Refining a helical minibinder against a nucleotidyltransferase family protein

The surface that the binder covers on its target, a nucleotidyltransferase family protein, is assembled from helices, strands and the loops between them. Acidic and basic side chains lie close together across it, interspersed with aromatic rings. The binder is a 64-residue minibinder that lays two helices against this surface. All structures and binding outcomes described here are computed, and none is measured.

Target sequence: MRERFLEIALANPVVATIVDRAPKLGLPEWYLTAGGLFQTVWNHIDGRDLGAGIKDYDLFYFDAGHLSYDAEDRVIRSAAELFADVDADVEVRNEARVHLWYEQHFGIPGVPFTSCRDAIDHFASTTCCFGITKSAGGTVDVYAPHGYDDLFDMIVRPNPVLAPREVYEAKAARWRREWPALTVEPWPETLT

Starting binder sequence: NSRLRSELRRELMREFIAFMRALRAAFERLKAESPGISKEVEEEFDEFMDDLYDEFQGLIYELR

Structure prediction before any mutation:
Amino acid sequence: MRERFLEIALANPVVATIVDRAPKLGLPEWYLTAGGLFQTVWNHIDGRDLGAGIKDYDLFYFDAGHLSYDAEDRVIRSAAELFADVDADVEVRNEARVHLWYEQHFGIPGVPFTSCRDAIDHFASTTCCFGITKSAGGTVDVYAPHGYDDLFDMIVRPNPVLAPREVYEAKAARWRREWPALTVEPWPETLT
Amino acid sequence: NSRLRSELRRELMREFIAFMRALRAAFERLKAESPGISKEVEEEFDEFMDDLYDEFQGLIYELR
Repeated sequence: MRERFLEIALANPVVATIVDRAPKLGLPEWYLTAGGLFQTVWNHIDGRDLGAGIKDYDLFYFDAGHLSYDAEDRVIRSAAELFADVDADVEVRNEARVHLWYEQHFGIPGVPFTSCRDAIDHFASTTCCFGITKSAGGTVDVYAPHGYDDLFDMIVRPNPVLAPREVYEAKAARWRREWPALTVEPWPETLT
Repeated sequence: NSRLRSELRRELMREFIAFMRALRAAFERLKAESPGISKEVEEEFDEFMDDLYDEFQGLIYELR
């Protein structure tokens, strides 16, 4: 399944281009992740153009030594230049900053992520937890902590570890409108 | 609609980043015209920029 996932994902020319060029940014612990990966696979299963309906491609990096806005903006500018000829939005974010705004916004203790893998572990759906990176030696690697079965079976499954129920339900509803073959698993009932 | 929601989110991101860059540019002009600006004032501005970006990140998270 790993080889098939990677073959399908890299057949999307935007994905292939990001993975090929991203090492030039010199970003620590970077992963291409989220919608650009799992939506490419869903398009393949549905027999659509691989990039159909994909708006954003998420490029995570992890730099706990440079948490200022100005540091992230320099990375954003460099990525915008590197991908200027790509017909897609490539969003770049330092996942080491998430706890800074999360605690302030939600009024609960922020839990710092320890890596981009840790950030991926906290997505609203386990079906969506994938990352692709490329080592300095040119080896492409895949992070898939929940395996590939739900993705290829078109099952959307909740991940109740950070995101609220409403975020999961809204995302799942939007995805099912675009990919009608999806089966959406319900949010687990709360024990009180 | 999810297409409209995604387009709104991207527009807000673009407009906000442009605003942040305009604030930085304005402060750099002030520093160039007023070389007596203290290090404490520079640090307070940088902290304000970080706080403003964090407020926006929370808002955008709600729109994802």

Mutations always refer to the binder. Each variant is made from, and compared with, the parent sequence, meaning the best design so far.

Against the target, the p.Tyr61Met variant is predicted to perform worse than the parent sequence. Binder Tyr61, near the end of the second helix, rests against target Trp101 and Phe106. With methionine there, no reliable binding arrangement emerges. A flexible chain may fit these rings less well in this setting, and tyrosine is retained.

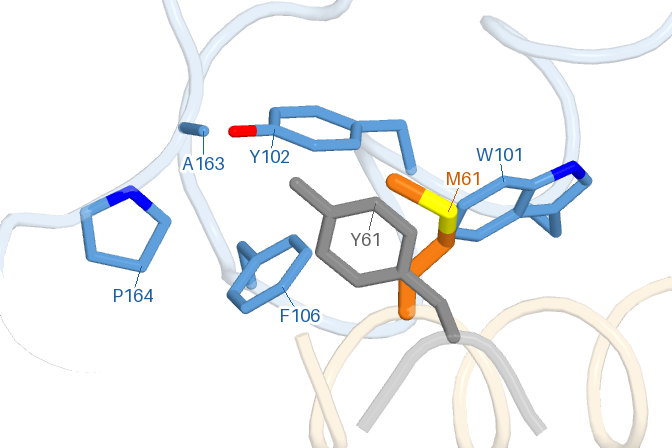
The p.Tyr61Met variant laid onto the parent's pose, with the old side chain gray, the new one orange, and target residues including Trp101 and Phe106 blue. Each close-up shows one of several predicted models, with close polar atoms joined by dashes; the text counts only contacts that most of the models share.

Should p.Arg5Ile + p.Glu55Arg be adopted, the target is expected to be held about equally tightly. Isoleucine removes a positive charge from the first helix near target Arg174 but makes no lasting contact itself. Binder Glu55 hydrogen-bonds to target Gln104, whereas arginine only leans on it, and binder Asp51 takes up a hydrogen bond instead. These small exchanges may cancel, and the parent sequence stays.

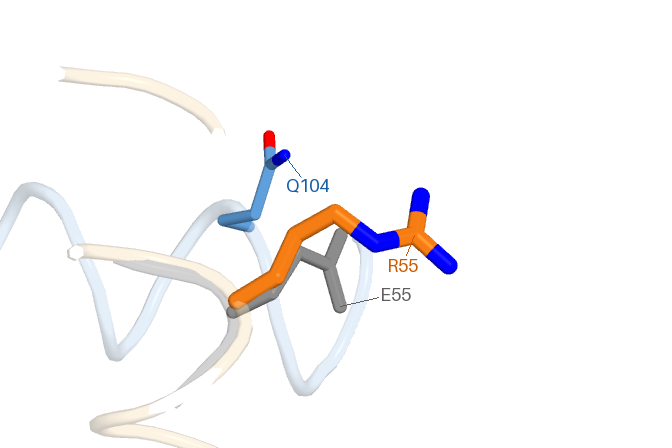
The p.Glu55Arg mutation beside target Gln104.

Following p.Arg21Asp + p.Asp54Tyr, predicted binding is far worse than with the parent sequence. Binder Arg21 forms a salt bridge with target Asp73, while binder Asp54 pairs with target Arg97 and touches Trp101. The variant cannot be placed with confidence. It removes a charge pair from each helix and would set one acid against another, but the share of each mutation is unknown.

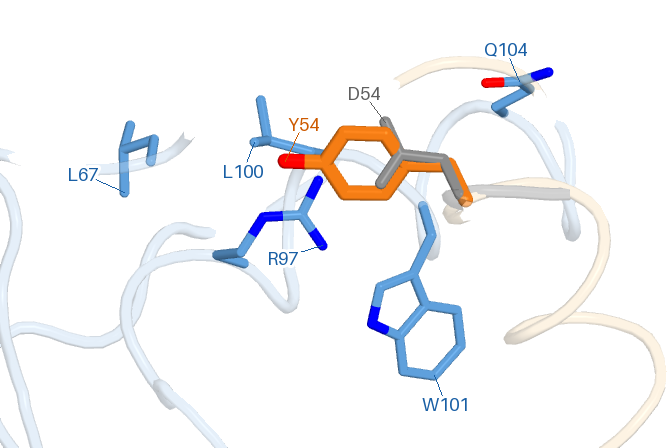
The p.Asp54Tyr mutation on the parent's pose, near target Arg97, Leu100 and Trp101.

With p.Arg5Glu + p.Arg9His + p.Asp46Lys + p.Tyr53Leu applied, modelled binding is greatly reduced. The charge reversals at binder positions 5 and 46 could in principle relieve repulsion from target Arg174 and Asp70. However, binder Arg9 bridges to target Asp56 and Glu91, and binder Tyr53 sits among target Tyr69, Glu72 and Arg97, hydrogen-bonding to the glutamate. Histidine is mostly uncharged and leucine has no hydroxyl, which may explain why no dependable complex results.

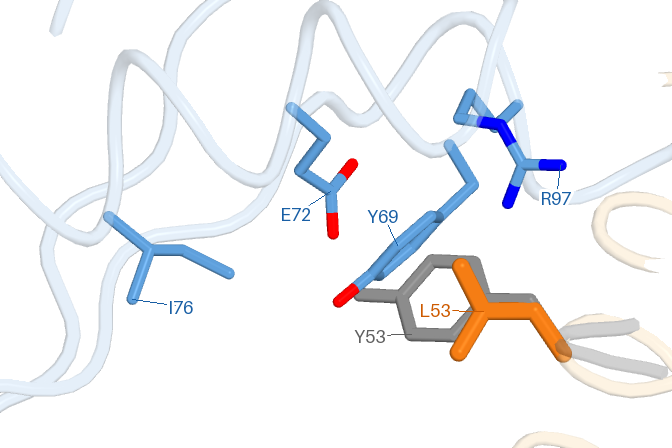
The p.Tyr53Leu mutation on the parent's pose, among target Tyr69, Glu72, Ile76 and Arg97.

Once p.Ser2Asp + p.Glu55Pro + p.Gln57Leu + p.Tyr61Ala is introduced, binding is expected to decrease sharply. In the parent sequence, binder Ser2 touches target Arg174, and binder positions 55, 57 and 61 meet target Gln104, Trp101 and Phe106. The variant's contacts are uncertain. Proline is a plausible culprit, since it lacks the backbone hydrogen that the second helix needs, although its effect is not isolated.

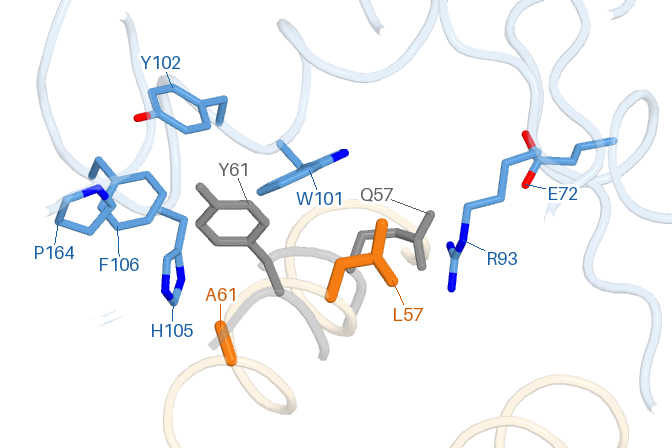
The p.Tyr61Ala and p.Gln57Leu mutations on the parent's pose, near target Arg93, Trp101 and Phe106.

The prediction for p.Arg21Leu + p.Tyr61Arg + p.Glu62Leu + p.Arg64Glu is that it weakens binding greatly. The side chains replaced include those that form salt bridges with target Asp73 and Asp58 and a hydrogen bond with target His105. The variant would also bring a charge to the target's aromatic patch and an acid toward target Asp58. Any of these could contribute, and no clear binding mode is available to distinguish them.

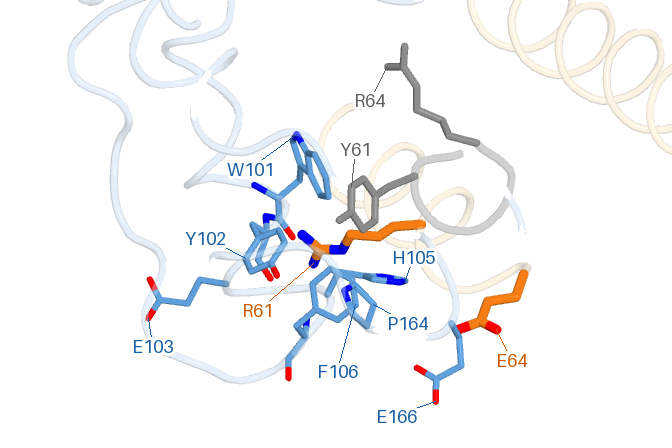
The p.Tyr61Arg and p.Arg64Glu mutations on the parent's pose, with target Trp101, His105, Phe106 and Glu166.

The p.Arg21Ala + p.Asp50Met + p.Asp54Tyr + p.Gln57Val variant is predicted to perform far worse than the parent sequence. Binder Asp50 lies against target Ser68 and accepts a hydrogen bond from the backbone of target Tyr69, a role that suits methionine poorly. The charges that pair with target Asp73 and Arg97 also disappear, and valine shortens a side chain facing target Trp101. The variant's placement is unresolved, perhaps because so much polar complementarity goes at once.

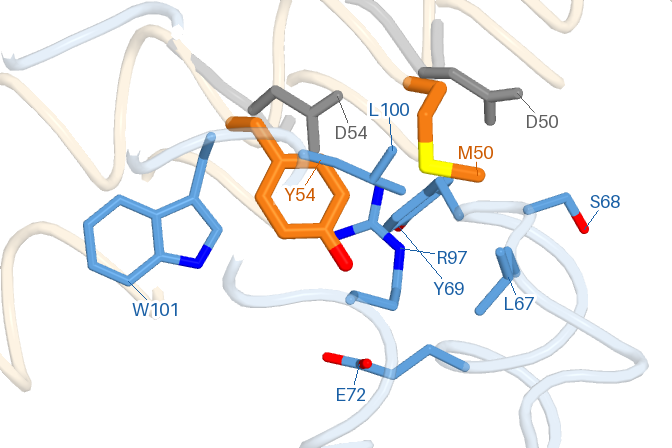
The p.Asp54Tyr and p.Asp50Met mutations on the parent's pose, near target Ser68, Tyr69, Arg97 and Trp101.

Should p.Glu62His be adopted, the target is expected to be held more weakly. Binder Glu62 lies against target His105 and hydrogen-bonds to it, whereas the histidine variant has no trustworthy placement. A flexible carboxylate seems a better partner for the target's imidazole than another ring does. The starting design remains the parent sequence.

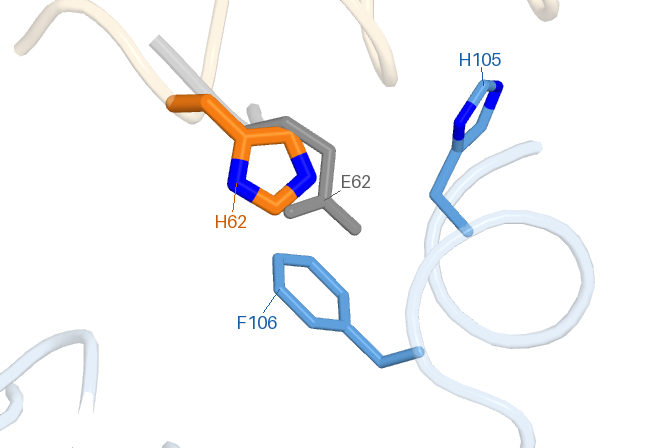
The p.Glu62His mutation beside target His105 and Phe106.

Following p.Asp54Asn, the target is predicted to be bound far better than by the parent sequence. The salt bridge to target Arg97 becomes a hydrogen bond, contact with target Trp101 persists, and contact with target Leu100 is added. Asparagine has nearly the shape of aspartate but no charge, so it probably sheds water more cheaply beside these nonpolar residues while still engaging the arginine. A salt bridge is thus not always the best use of a position. This variant becomes the parent sequence.

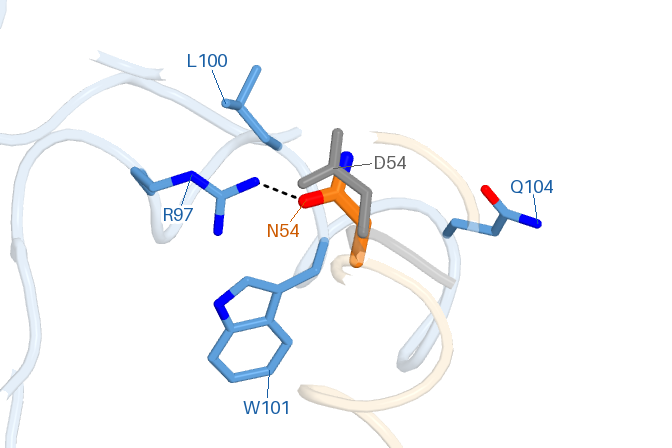
The p.Asp54Asn mutation among target Arg97, Leu100, Trp101 and Gln104.

With p.Arg24Ala + p.Asp50Arg applied, computed binding is much reduced. Alanine cannot keep the salt bridge between binder Arg24 and target Asp70, and an arginine side chain at position 50 cannot accept the hydrogen bond from the backbone of target Tyr69. Both mutations disturb the same end of one target helix, which may be why no convincing complex is found. Neither is kept.

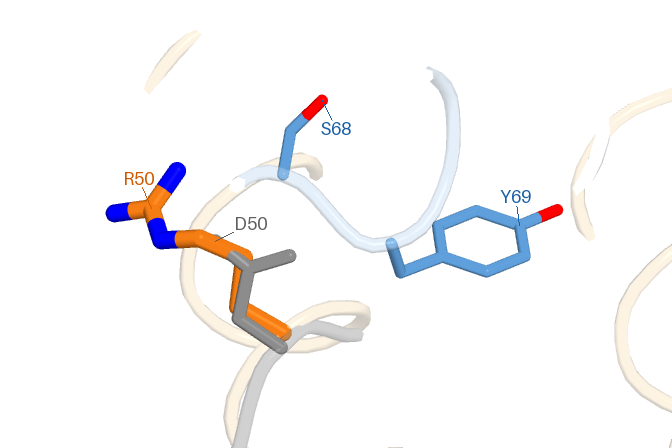
The p.Asp50Arg mutation beside target Ser68 and Tyr69.

Once p.Ser2Asp + p.Arg64Lys is introduced, binding is expected to increase relative to the parent sequence. Binder Ser2 only grazes target Lys55 in this parent, whereas aspartate rests on target Arg174 and forms a salt bridge with target Arg177. At the binder's other end, lysine preserves the salt bridges to target Asp56, Asp58 and Glu91 and the backbone hydrogen bond to target Arg174, without arginine's close approach to target Arg93 and Lys171. Added attraction, reduced repulsion or both may be responsible. The pair is carried forward.

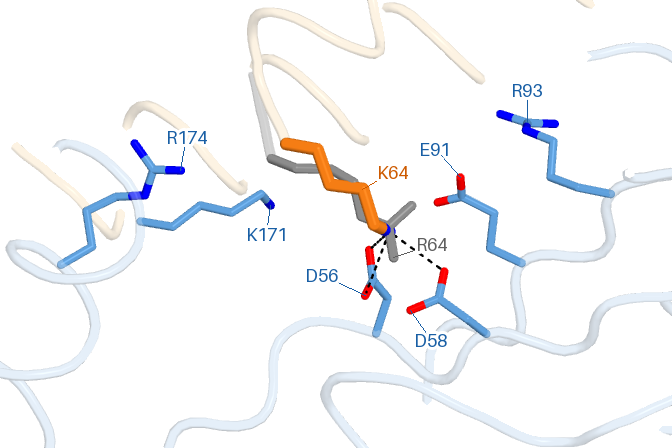
The p.Arg64Lys mutation among target Asp56, Asp58, Glu91, Arg93, Lys171 and Arg174.

The expectation for p.Arg9Glu is that it weakens binding. Glutamate finds a salt bridge with target Lys55 but gives up those that arginine makes with target Asp56 and Glu91. Among other shifts, binder Lys64 loses its bridge to target Asp58. This part of the target appears to prefer a positive partner despite its own basic residues, and arginine stays.

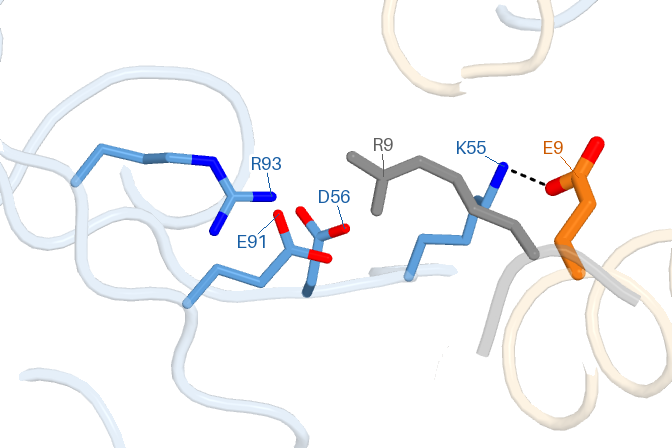
The p.Arg9Glu mutation near target Lys55, Asp56, Glu91 and Arg93.

Against the target, the p.Arg10His + p.Arg24Ser + p.Tyr53Ile + p.Tyr61Val variant is predicted to perform far worse than the parent sequence. The replaced arginines pair with target Asp89 and Asp70. The tyrosines give way to smaller, branched side chains, one facing target Tyr69, Glu72 and Arg97, the other target Trp101, Phe106 and Val167. The new contacts cannot be established, and the loss cannot be assigned to a single mutation.

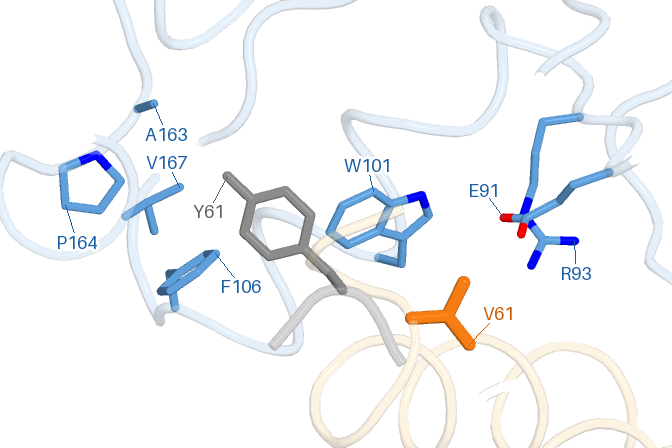
The p.Tyr61Val mutation on the parent's pose, near target Trp101, Phe106 and Val167.

Should p.Ile17Leu + p.Gln57Leu + p.Ile60Met + p.Tyr61Ala be adopted, the target is expected to be held more tightly. Binder Leu57 gives up glutamine's hydrogen bond to target Arg97 but lies against target Arg93 as well as Trp101. Binder Ala61 meets target Tyr102 and Phe106, and binder Glu62 now reaches that phenylalanine too. Binder Leu17 only brushes the target, Met60 makes no consistent contact, and Arg10 loses its salt bridge to target Asp89. All four mutations enter the parent sequence.

Leucine and alanine may together fit the aromatic patch more closely, though no variant separates their effects from the others. The tyrosine ring is evidently dispensable in this combination, even though methionine alone is a poor substitute. The earlier proline-containing variant also becomes easier to read: its other three mutations are now all accepted, which strengthens the suspicion of proline, albeit in a different background.

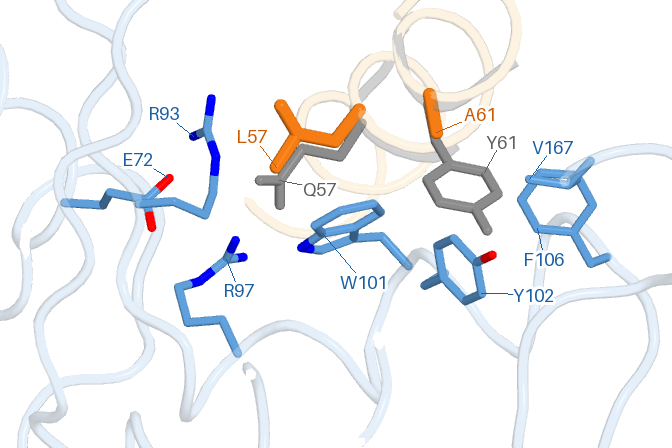
The p.Gln57Leu and p.Tyr61Ala mutations among target Arg93, Arg97, Trp101, Tyr102 and Phe106.

With p.Glu11Ala + p.Pro35Gly + p.Phe56His + p.Glu62Ala applied, predicted binding is reduced. Binder Ala62 scarcely reaches target His105, losing the hydrogen bond and the contact with target Phe106, and binder Lys64 loses its bridge to target Asp56. This agrees with the result for p.Glu62His. The other three positions have no stable target contact before or after, although they could affect the binder's fold. The variant is set aside.

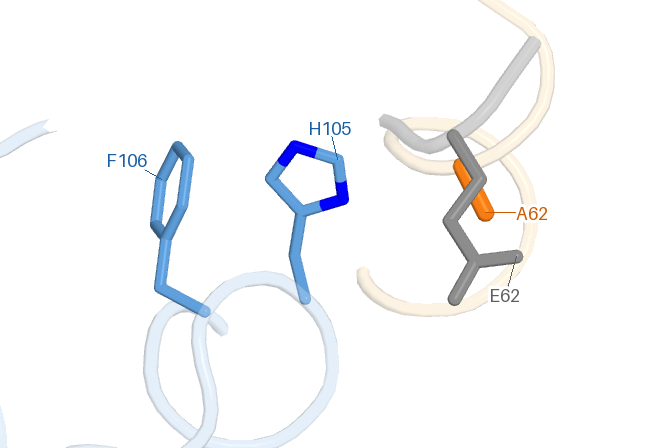
The p.Glu62Ala mutation beside target His105 and Phe106.

Once p.Arg24Glu + p.Tyr53Ile is introduced, binding is expected to fall far below that of the parent sequence. Glutamate would confront target Asp70 with a like charge in place of a salt bridge. Isoleucine cannot supply the hydrogen bonds that binder Tyr53 now makes to target Glu72 and Arg93. No well-defined complex emerges, and either mutation could be responsible.

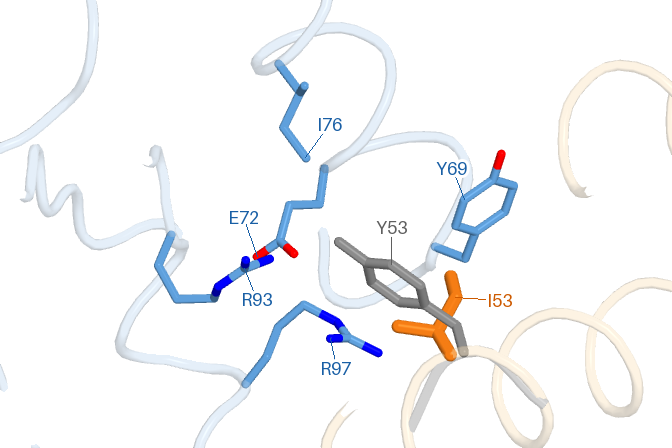
The p.Tyr53Ile mutation on the parent's pose, among target Tyr69, Glu72, Arg93 and Arg97.

The prediction for p.Asp2Pro + p.Arg21Lys is that it weakens binding greatly. Proline loses the salt bridge to target Arg177 and hardly meets target Arg174. Binder Lys21 keeps its charge, yet loses the bridge to target Asp73 and the packing against target Arg77 while remaining near that positive residue. Arginine's reach and broad guanidinium group may matter here, although the two mutations are not tested apart. The parent sequence is unchanged.

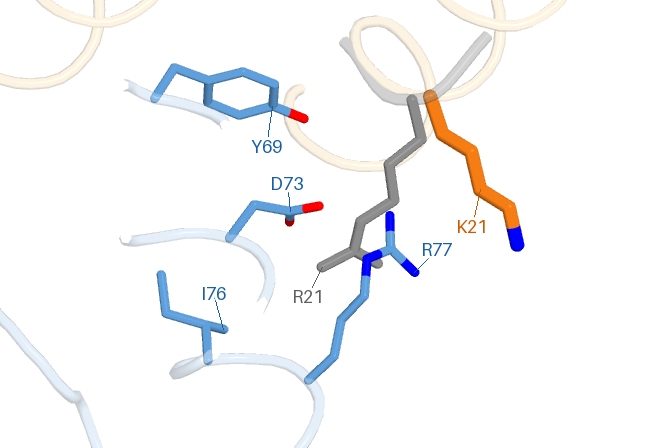
The p.Arg21Lys mutation near target Tyr69, Asp73, Ile76 and Arg77.

The best design overall carries p.Ser2Asp + p.Ile17Leu + p.Asp54Asn + p.Gln57Leu + p.Ile60Met + p.Tyr61Ala + p.Arg64Lys. It is predicted to bind far better than the starting design, and its interface is modelled with confidence.

Final binder sequence: NDRLRSELRRELMREFLAFMRALRAAFERLKAESPGISKEVEEEFDEFMDDLYNEFLGLMAELK

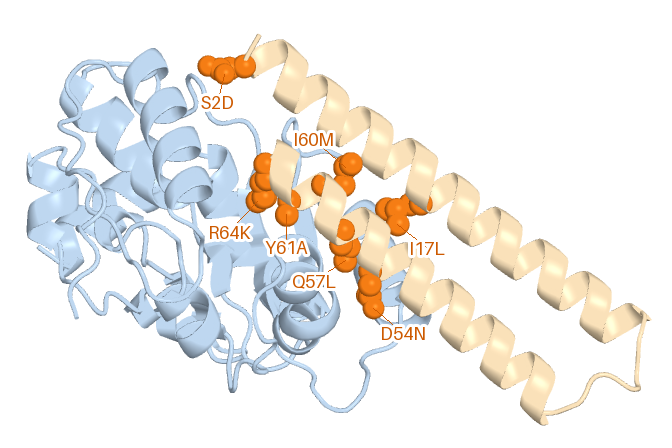
The whole final complex, with the target pale blue, the binder pale orange, and side chains that differ from the start shown as orange spheres.

For this target, the predictions favor a first helix with arginines at binder positions 9, 21 and 24, facing target Asp56 and Glu91, Asp73, and Asp70 respectively. At the binder's ends, they favor the combination of an acid at position 2 near target Arg177 and lysine at position 64 in the target's acidic cluster. Along the second helix, they favor aspartate at 50 for the backbone of target Tyr69, tyrosine at 53 for target Glu72, neutral asparagine at 54 beside target Arg97 and Leu100, leucine at 57 with alanine at 61 against the aromatic patch, and glutamate at 62 for target His105.

The preferences at binder positions 9, 54 and 62 are supported by single mutations, while the rest are inferred from combinations. The predictions argue against placing acids opposite the target's acids, exchanging the hydrogen-bonding side chains at 50, 53 or 62 for nonpolar ones, putting proline within a contacting helix, and assuming that lysine can replace arginine everywhere.